# Interface edits in a minibinder against methionine sulfoxide reductase MsrA

The target was the bacterial peptide methionine sulfoxide reductase MsrA.

Target sequence: MAYDHCHRSRAPGRRSPRRARRARTAYFRGDGWPTQPTRGPARPEWRIDMNEQESGDPSAAAGQRPEVAVLAGGCFWGVEEILRVVPGVLDTDVGYTGGWHPNPTYDDTHESKSGHAEAIRVTFDPSVLSYEDLLERWFFKLHDPTTLNRQGNDVGTQYRSAIFPQTPEQRSAAERVKARVEASGKWKRPITTTIEPASTWHSAEGYHQDYLRKHPGGYSCHFMRE

Starting binder sequence: MSEYDRLLDEFDELAQELIALQEEYNRRHPDEDALRAKVKKQFNDDAGSLLNGFRGRPEYEGKSNDLMQTPDGVRVMIKIIRKAIEEYRSQ

A model of the two together, with the target as the first chain:
Amino acid sequence: MAYDHCHRSRAPGRRSPRRARRARTAYFRGDGWPTQPTRGPARPEWRIDMNEQESGDPSAAAGQRPEVAVLAGGCFWGVEEILRVVPGVLDTDVGYTGGWHPNPTYDDTHESKSGHAEAIRVTFDPSVLSYEDLLERWFFKLHDPTTLNRQGNDVGTQYRSAIFPQTPEQRSAAERVKARVEASGKWKRPITTTIEPASTWHSAEGYHQDYLRKHPGGYSCHFMRE
Amino acid sequence: MSEYDRLLDEFDELAQELIALQEEYNRRHPDEDALRAKVKKQFNDDAGSLLNGFRGRPEYEGKSNDLMQTPDGVRVMIKIIRKAIEEYRSQ
């Protein structure tokens, strides 16, 4: 059995409907709160909500809109399987970013052909999970951040360890967390994780989304370390 | 430094060498895929066959199932990546 399903999967996977429904369940927001995606001009349907907020809304009351993190730590199947269930994570999307190819497909990212990393876009509730905790307690523990352009058996610039801050505050936080992880002594080799400018997000094909949930026992080189 | 750490350092050097060869090939042959596809298939097939032989060993229980978790697995991956490097160099 191949160890790298991200490179050879031809399964007719599709995106799980889970995303849409989970986003509606709100999780938890005690009072009102639903939450909404990251800030952006494209929020056309949001205004109607009112009537039912439902679910939909969040709201103004919340200055705590969902926050987005973009992270790379090797093959995105294993990264997504771990991060999907972290308390405070509302949605995950796997894809490609940080490179130069304008319309990457799975095949375009391999053998260093696109400059893109395999990455995950994590939407999370900052009142439950801070960006620094996402990085320090989860991201830096789910992979080996001391390798260069490799994770486990997977070799290539697409498998690099990288953080793509979406705001200046996220960039400052990423620098602080990386320095704390380096100083902790948990790793015998220097932390090589890059902190790279945000760039266009390209969602991976639907069969890559939620892959290990759809195919339990599939390949992963990821696990949580203490 | 442990033997495991030394083997990981050796593999990482070879990984950078392979990536450099791939990038040079991509620059010189942007539209040609035959060598890349051959080497990718060879690398993945070799690693996948050996990973299946390693599954079920106690040291892989409850952890990721890649070969890089033990010195023996890293030694095997060193042989596999050297073969991939030689394929690029023989062109």

All structures and binding outcomes described here were predicted by computation rather than measured.

## 1. D12K and K40R

Binder D12, on helix 1, formed salt bridges with target R150 and R189, while K40, on helix 2, grazed target Y106, H110 and E111. The variant was predicted to be a large regression from the parent sequence and could not be placed reliably. Lysine at position 12 would face both arginines, making repulsion a likely cause, although K40R may have contributed.

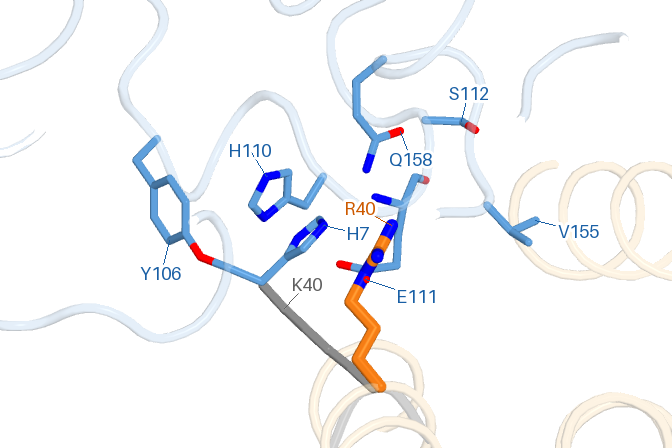
K40R is overlaid on the parent pose, with the old side chain gray, the new one orange and target residues, including Y106, H110 and E111, blue. Throughout, dashed lines are the polar contacts of just the one model drawn; the text counts only contacts that most of the models share.

## 2. A15T and E23D

On binder helix 1, A15 rested against target V155, and E23 brushed target S112 and T157. With both edits in place, predicted binding was about the same, and the parent sequence was kept. The binder shifted, leaving T15 with only glancing contacts and D23 without a steady partner. The weak E23 contacts were apparently dispensable.

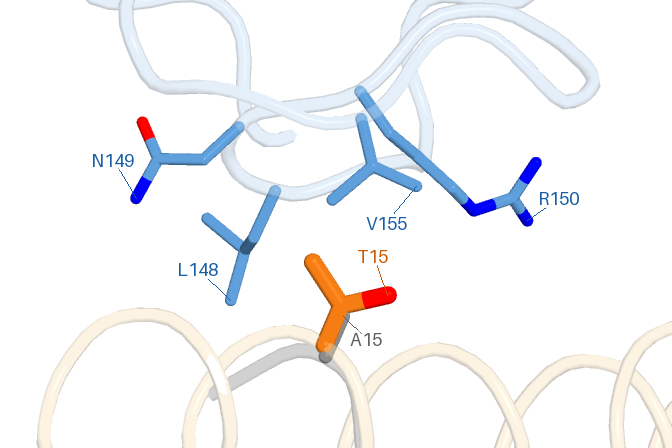
A15T is shown near target L148, N149, R150 and V155, with the parent overlaid on the variant's pose.

## 3. N52F and D66I

Binder N52, on helix 2, had no regular partner, while loop residue D66 lay against target C221. The edits were predicted to be neutral for binding and were not retained. Neither new side chain engaged the target steadily in the shifted pose, suggesting that hydrophobic surface offered little without something to cover.

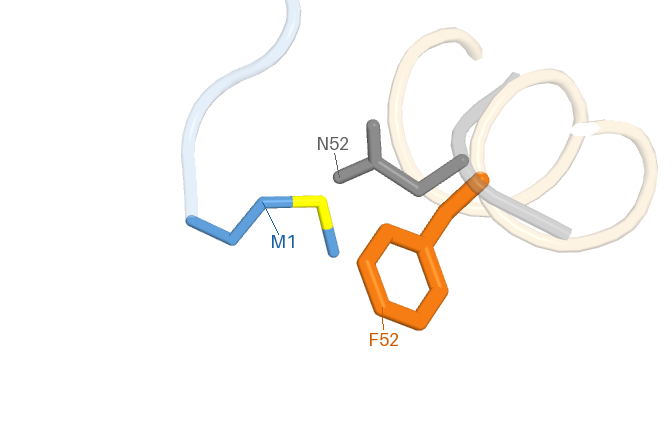
N52F is shown with target M1.

## 4. N65D and L67N

In the binder loop, N65 hydrogen-bonded to the backbone of target S220. L67 lay against target N153 and bonded to it through its own backbone. In the model, the edits appeared to leave the binder better at binding, and this variant became the parent sequence.

Those bonds survived a shift in pose, and D65 added packing against target Y219 and S220. The closer fit may have helped, as may a polar amide beside target N153, but the two effects could not be separated.

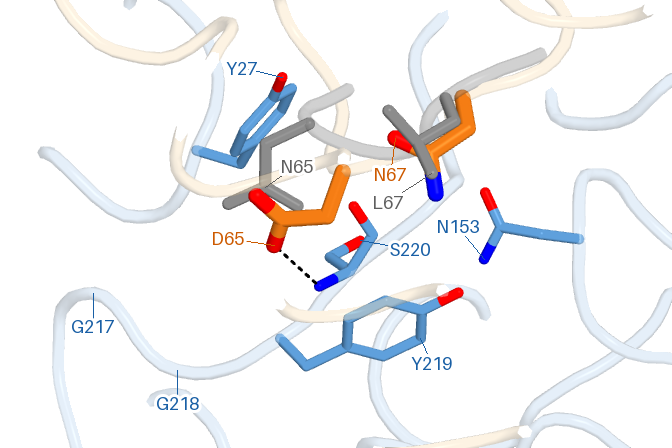
N65D and L67N are shown with target residues including N153, Y219 and S220.

## 5. G53F and M68L

Binder G53, on helix 2, made no lasting contact, while loop residue M68 lay against target G152. The predicted interaction suffered greatly, and the edits were dropped. No dependable pose emerged to explain why. Branched leucine may have fitted less well than flexible methionine, or phenylalanine may have disturbed the binder's fold.

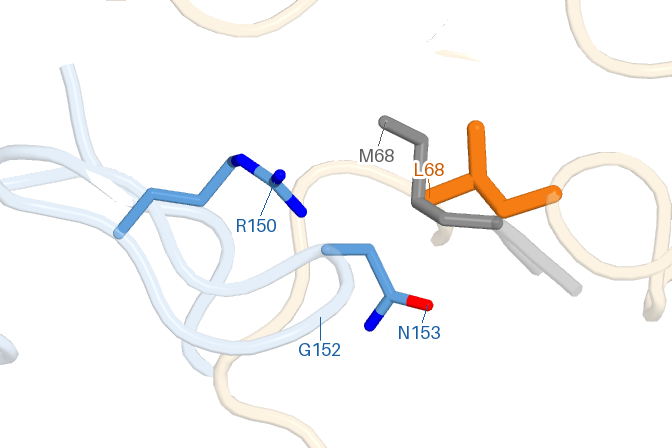
M68L is overlaid on the parent pose near target R150, G152 and N153.

## 6. L8F and G48R

Binder L8, on helix 1, packed against target R189, and G48, on helix 2, skimmed target Y3. The variant was a computed regression from the parent sequence and was set aside.

F8 reached target T147 as well as R189. R48 met target Y3 but also approached the like charge of target R8. Elsewhere, binder D5 gained salt bridges, while D12 lost its bridge to target R189 and Q16 its bond to target N149. Repulsion and these losses plausibly outweighed the gains.

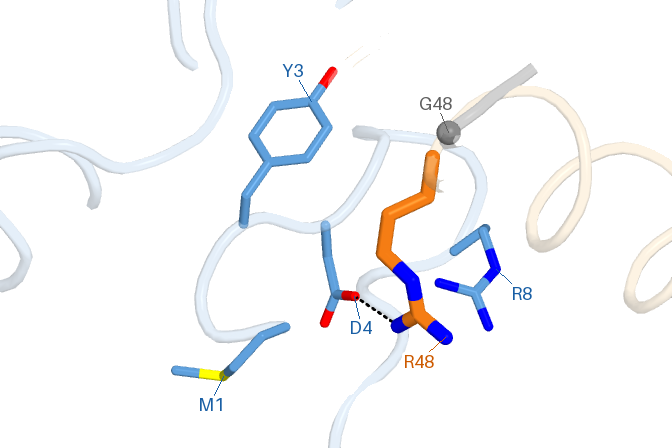
G48R is shown with target M1, Y3, D4 and R8.

## 7. D12S and V39W

Binder D12 bridged target R150 and R189, and V39, on helix 2, touched target M1. With these edits, predicted binding was far weaker, so the parent sequence stood. The complex had no reliable arrangement. Serine would remove the salt bridges without adding repulsion, suggesting that the negative charge itself mattered, though the bulky tryptophan could also have been responsible.

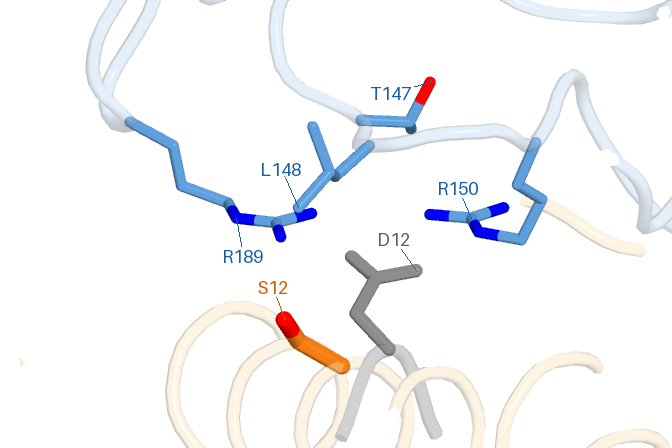
D12S is overlaid on the parent pose near target T147, L148, R150 and R189.

## 8. Q16M and N44G

Binder Q16, on helix 1, packed against target L148 and hydrogen-bonded to its backbone and to N149. On helix 2, N44 bonded to the backbone of target D4. The edits were predicted to be highly detrimental and were discarded.

The binder adopted a different pose, with M16 scarcely reaching target L148 and G44 disengaged. Both edits removed hydrogen-bonding amides that probably helped to orient the helices.

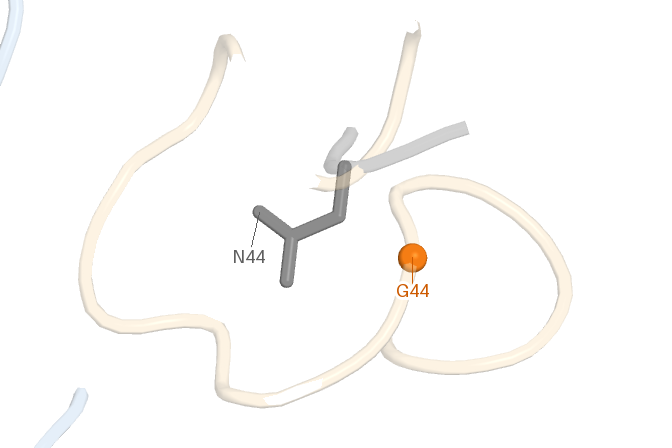
N44G is shown with the parent overlaid on the variant's pose and no target residue near enough to draw.

## 9. A15G and N67K

Binder A15 lightly touched target V155, while N67 packed against target N153 and bonded to it through the binder backbone. The edits appeared to leave the modelled binder far worse at binding, and neither was kept.

In the shifted pose, K67 held the backbone bond but lost the packing, and binder L8 left target R189. Lysine may have fitted poorly, or glycine may have loosened helix 1.

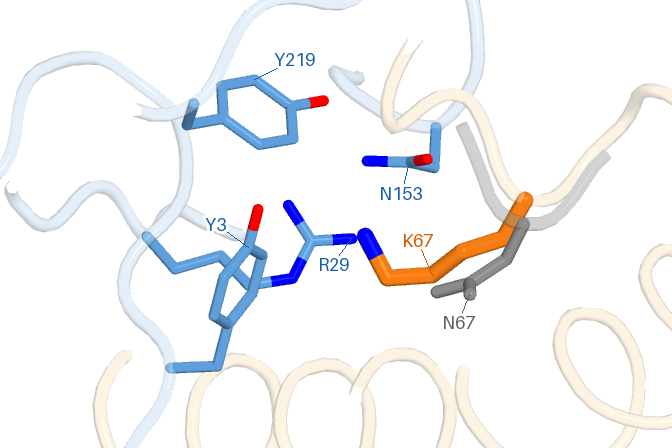
N67K is shown near target Y3, R29, N153 and Y219, with the parent overlaid on the variant's pose.

## 10. Q16L and R36I

Binder Q16 bonded to target L148 and N149. R36, on helix 2, lay against target E111 and the like-charged K113. The computed interaction suffered severely, and the parent sequence was retained.

L16 kept the L148 packing without the hydrogen bonds, and I36 touched only E111. As the pose shifted, binder K40 lost its bond to target H110. Any relief of repulsion seemingly failed to offset the lost contacts.

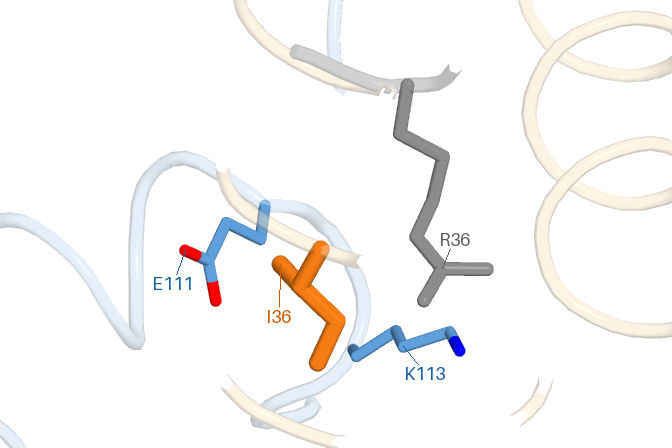
R36I is shown near target E111 and K113, with the parent overlaid on the variant's pose.

## 11. D12Y and Q16M

A helical turn apart, binder D12 paired with target R150 and R189, and Q16 bonded to target L148 and N149. The variant was a large predicted regression and was not adopted. No trustworthy pose was found, consistent with these polar residues jointly anchoring helix 1.

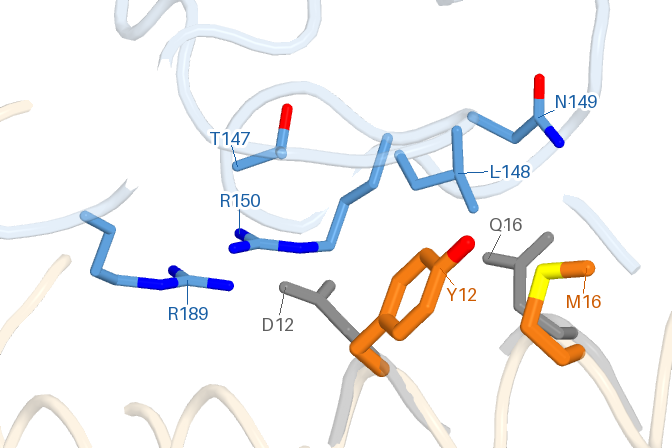
D12Y and Q16M are overlaid on the parent pose near target L148, N149, R150 and R189.

## 12. I19D and D66Q

Binder I19, on helix 1, nestled against target N149, G156 and T157, while D66 touched target G152. With both edits, binding was expected to be far weaker, and the parent sequence stayed. The binder's placement was uncertain. Since position 66 had tolerated isoleucine earlier, burying a charge at position 19 was the likelier cause.

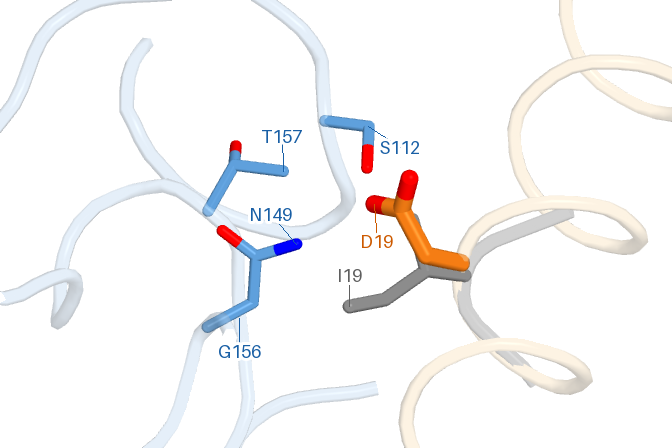
I19D is overlaid on the parent pose near target S112, N149, G156 and T157.

## 13. A47V and K63E

Binder A47, on helix 2, rested on target Y3, and loop residue K63 grazed target H222 and F223. The edits were predicted to be beneficial for binding, and both entered the parent sequence.

V47 packed against target N153, whereas E63 had no steady partner. Valine may have filled space beside N153, though a longer-range benefit from the charge reversal could not be excluded.

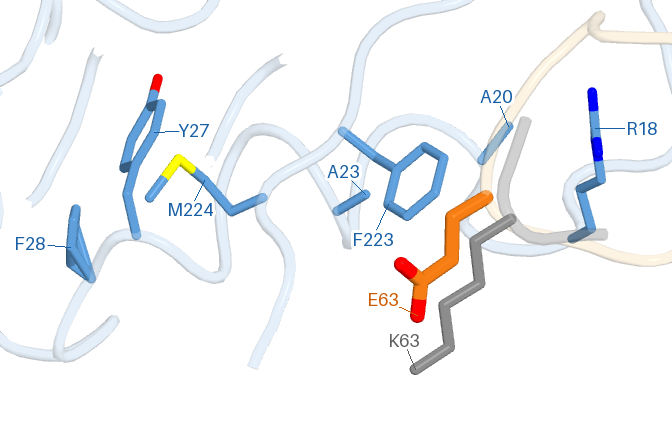
K63E is shown with target residues including R18, Y27, F28 and F223.

## 14. A15I and V47I

Binder A15 just reached target V155, and V47 lay against target N153. In the model, these enlargements left the binder far worse at binding, and they were dropped.

I15 packed against target R150 and V155, but the pose shifted and I47 only brushed N153. Despite new polar contacts elsewhere, binder I19 lost target G156 and D65 lost its backbone bond to target N153. Extra bulk at either site may have displaced the binder.

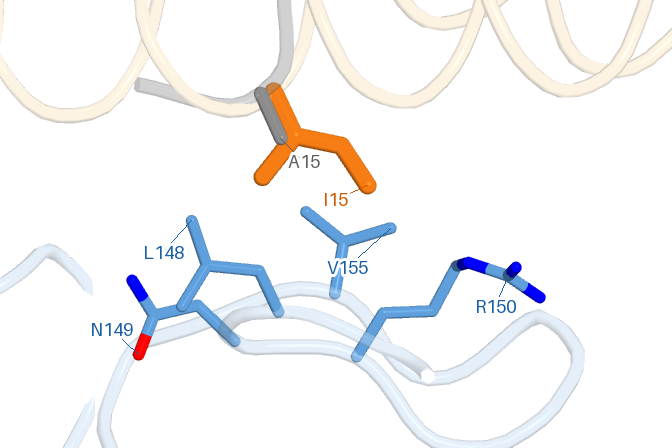
A15I is shown with target L148, N149, R150 and V155.

## 15. R36M and D66G

Binder R36 touched target E111 and K113, and D66 packed against target G152 and C221. The predicted interaction suffered, and the parent sequence was kept.

M36 retained only E111, while G66 traded its packing for a backbone bond to target N153. As in the R36I variant, the pose shifted and binder K40 lost its bond to target H110. R36 may therefore have helped to position helix 2, although glycine could also have loosened the loop.

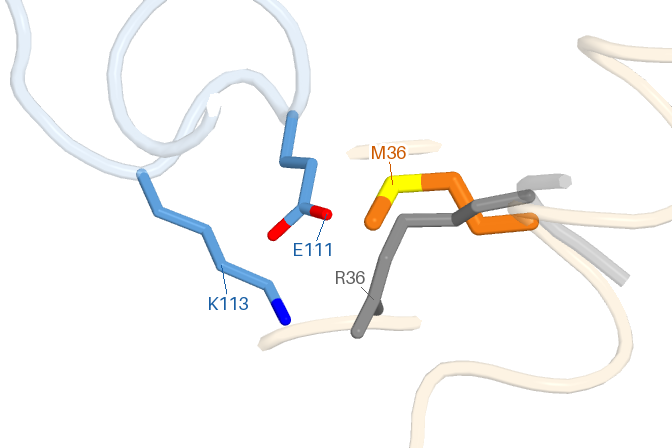
R36M is shown with target E111 and K113.

## The resulting design and the target's preferences

The best design carried A47V, K63E, N65D and L67N. It was predicted to bind far better than the starting binder, with a confidently modelled interface.

Final binder sequence: MSEYDRLLDEFDELAQELIALQEEYNRRHPDEDALRAKVKKQFNDDVGSLLNGFRGRPEYEGESDDNMQTPDGVRVMIKIIRKAIEEYRSQ

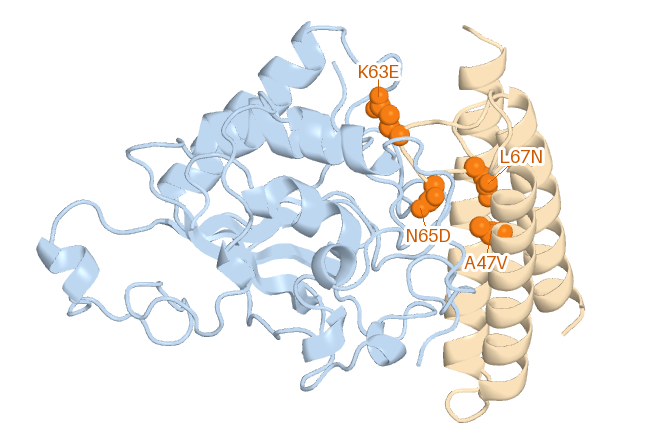
The final complex is shown with the target pale blue, the binder pale orange and the side chains changed from the start as orange spheres.

Against this site of target loops, the predictions favored a binder whose helix 1 offered an acid at position 12 for R150 and R189, an amide at 16 for L148 and N149, and a hydrophobic side chain at 19 for N149, G156 and T157. Position 15 accommodated alanine or threonine.

On binder helix 2, they favored arginine at 36 beside target E111, lysine at 40 bonded to target H110, and valine at 47 against target N153. In the binder loop, the preferred arrangement set D65 against target S220 and in a salt bridge with target R10, N67 against target N153, and M68 against target G152.

Because all edits came in pairs, these single-position preferences remained inferences. The predictions argued against removing the polar anchors of helix 1, placing a charge at 19, adding a positive charge near target R8, crowding positions 15 and 47, and replacing contacting side chains with glycine.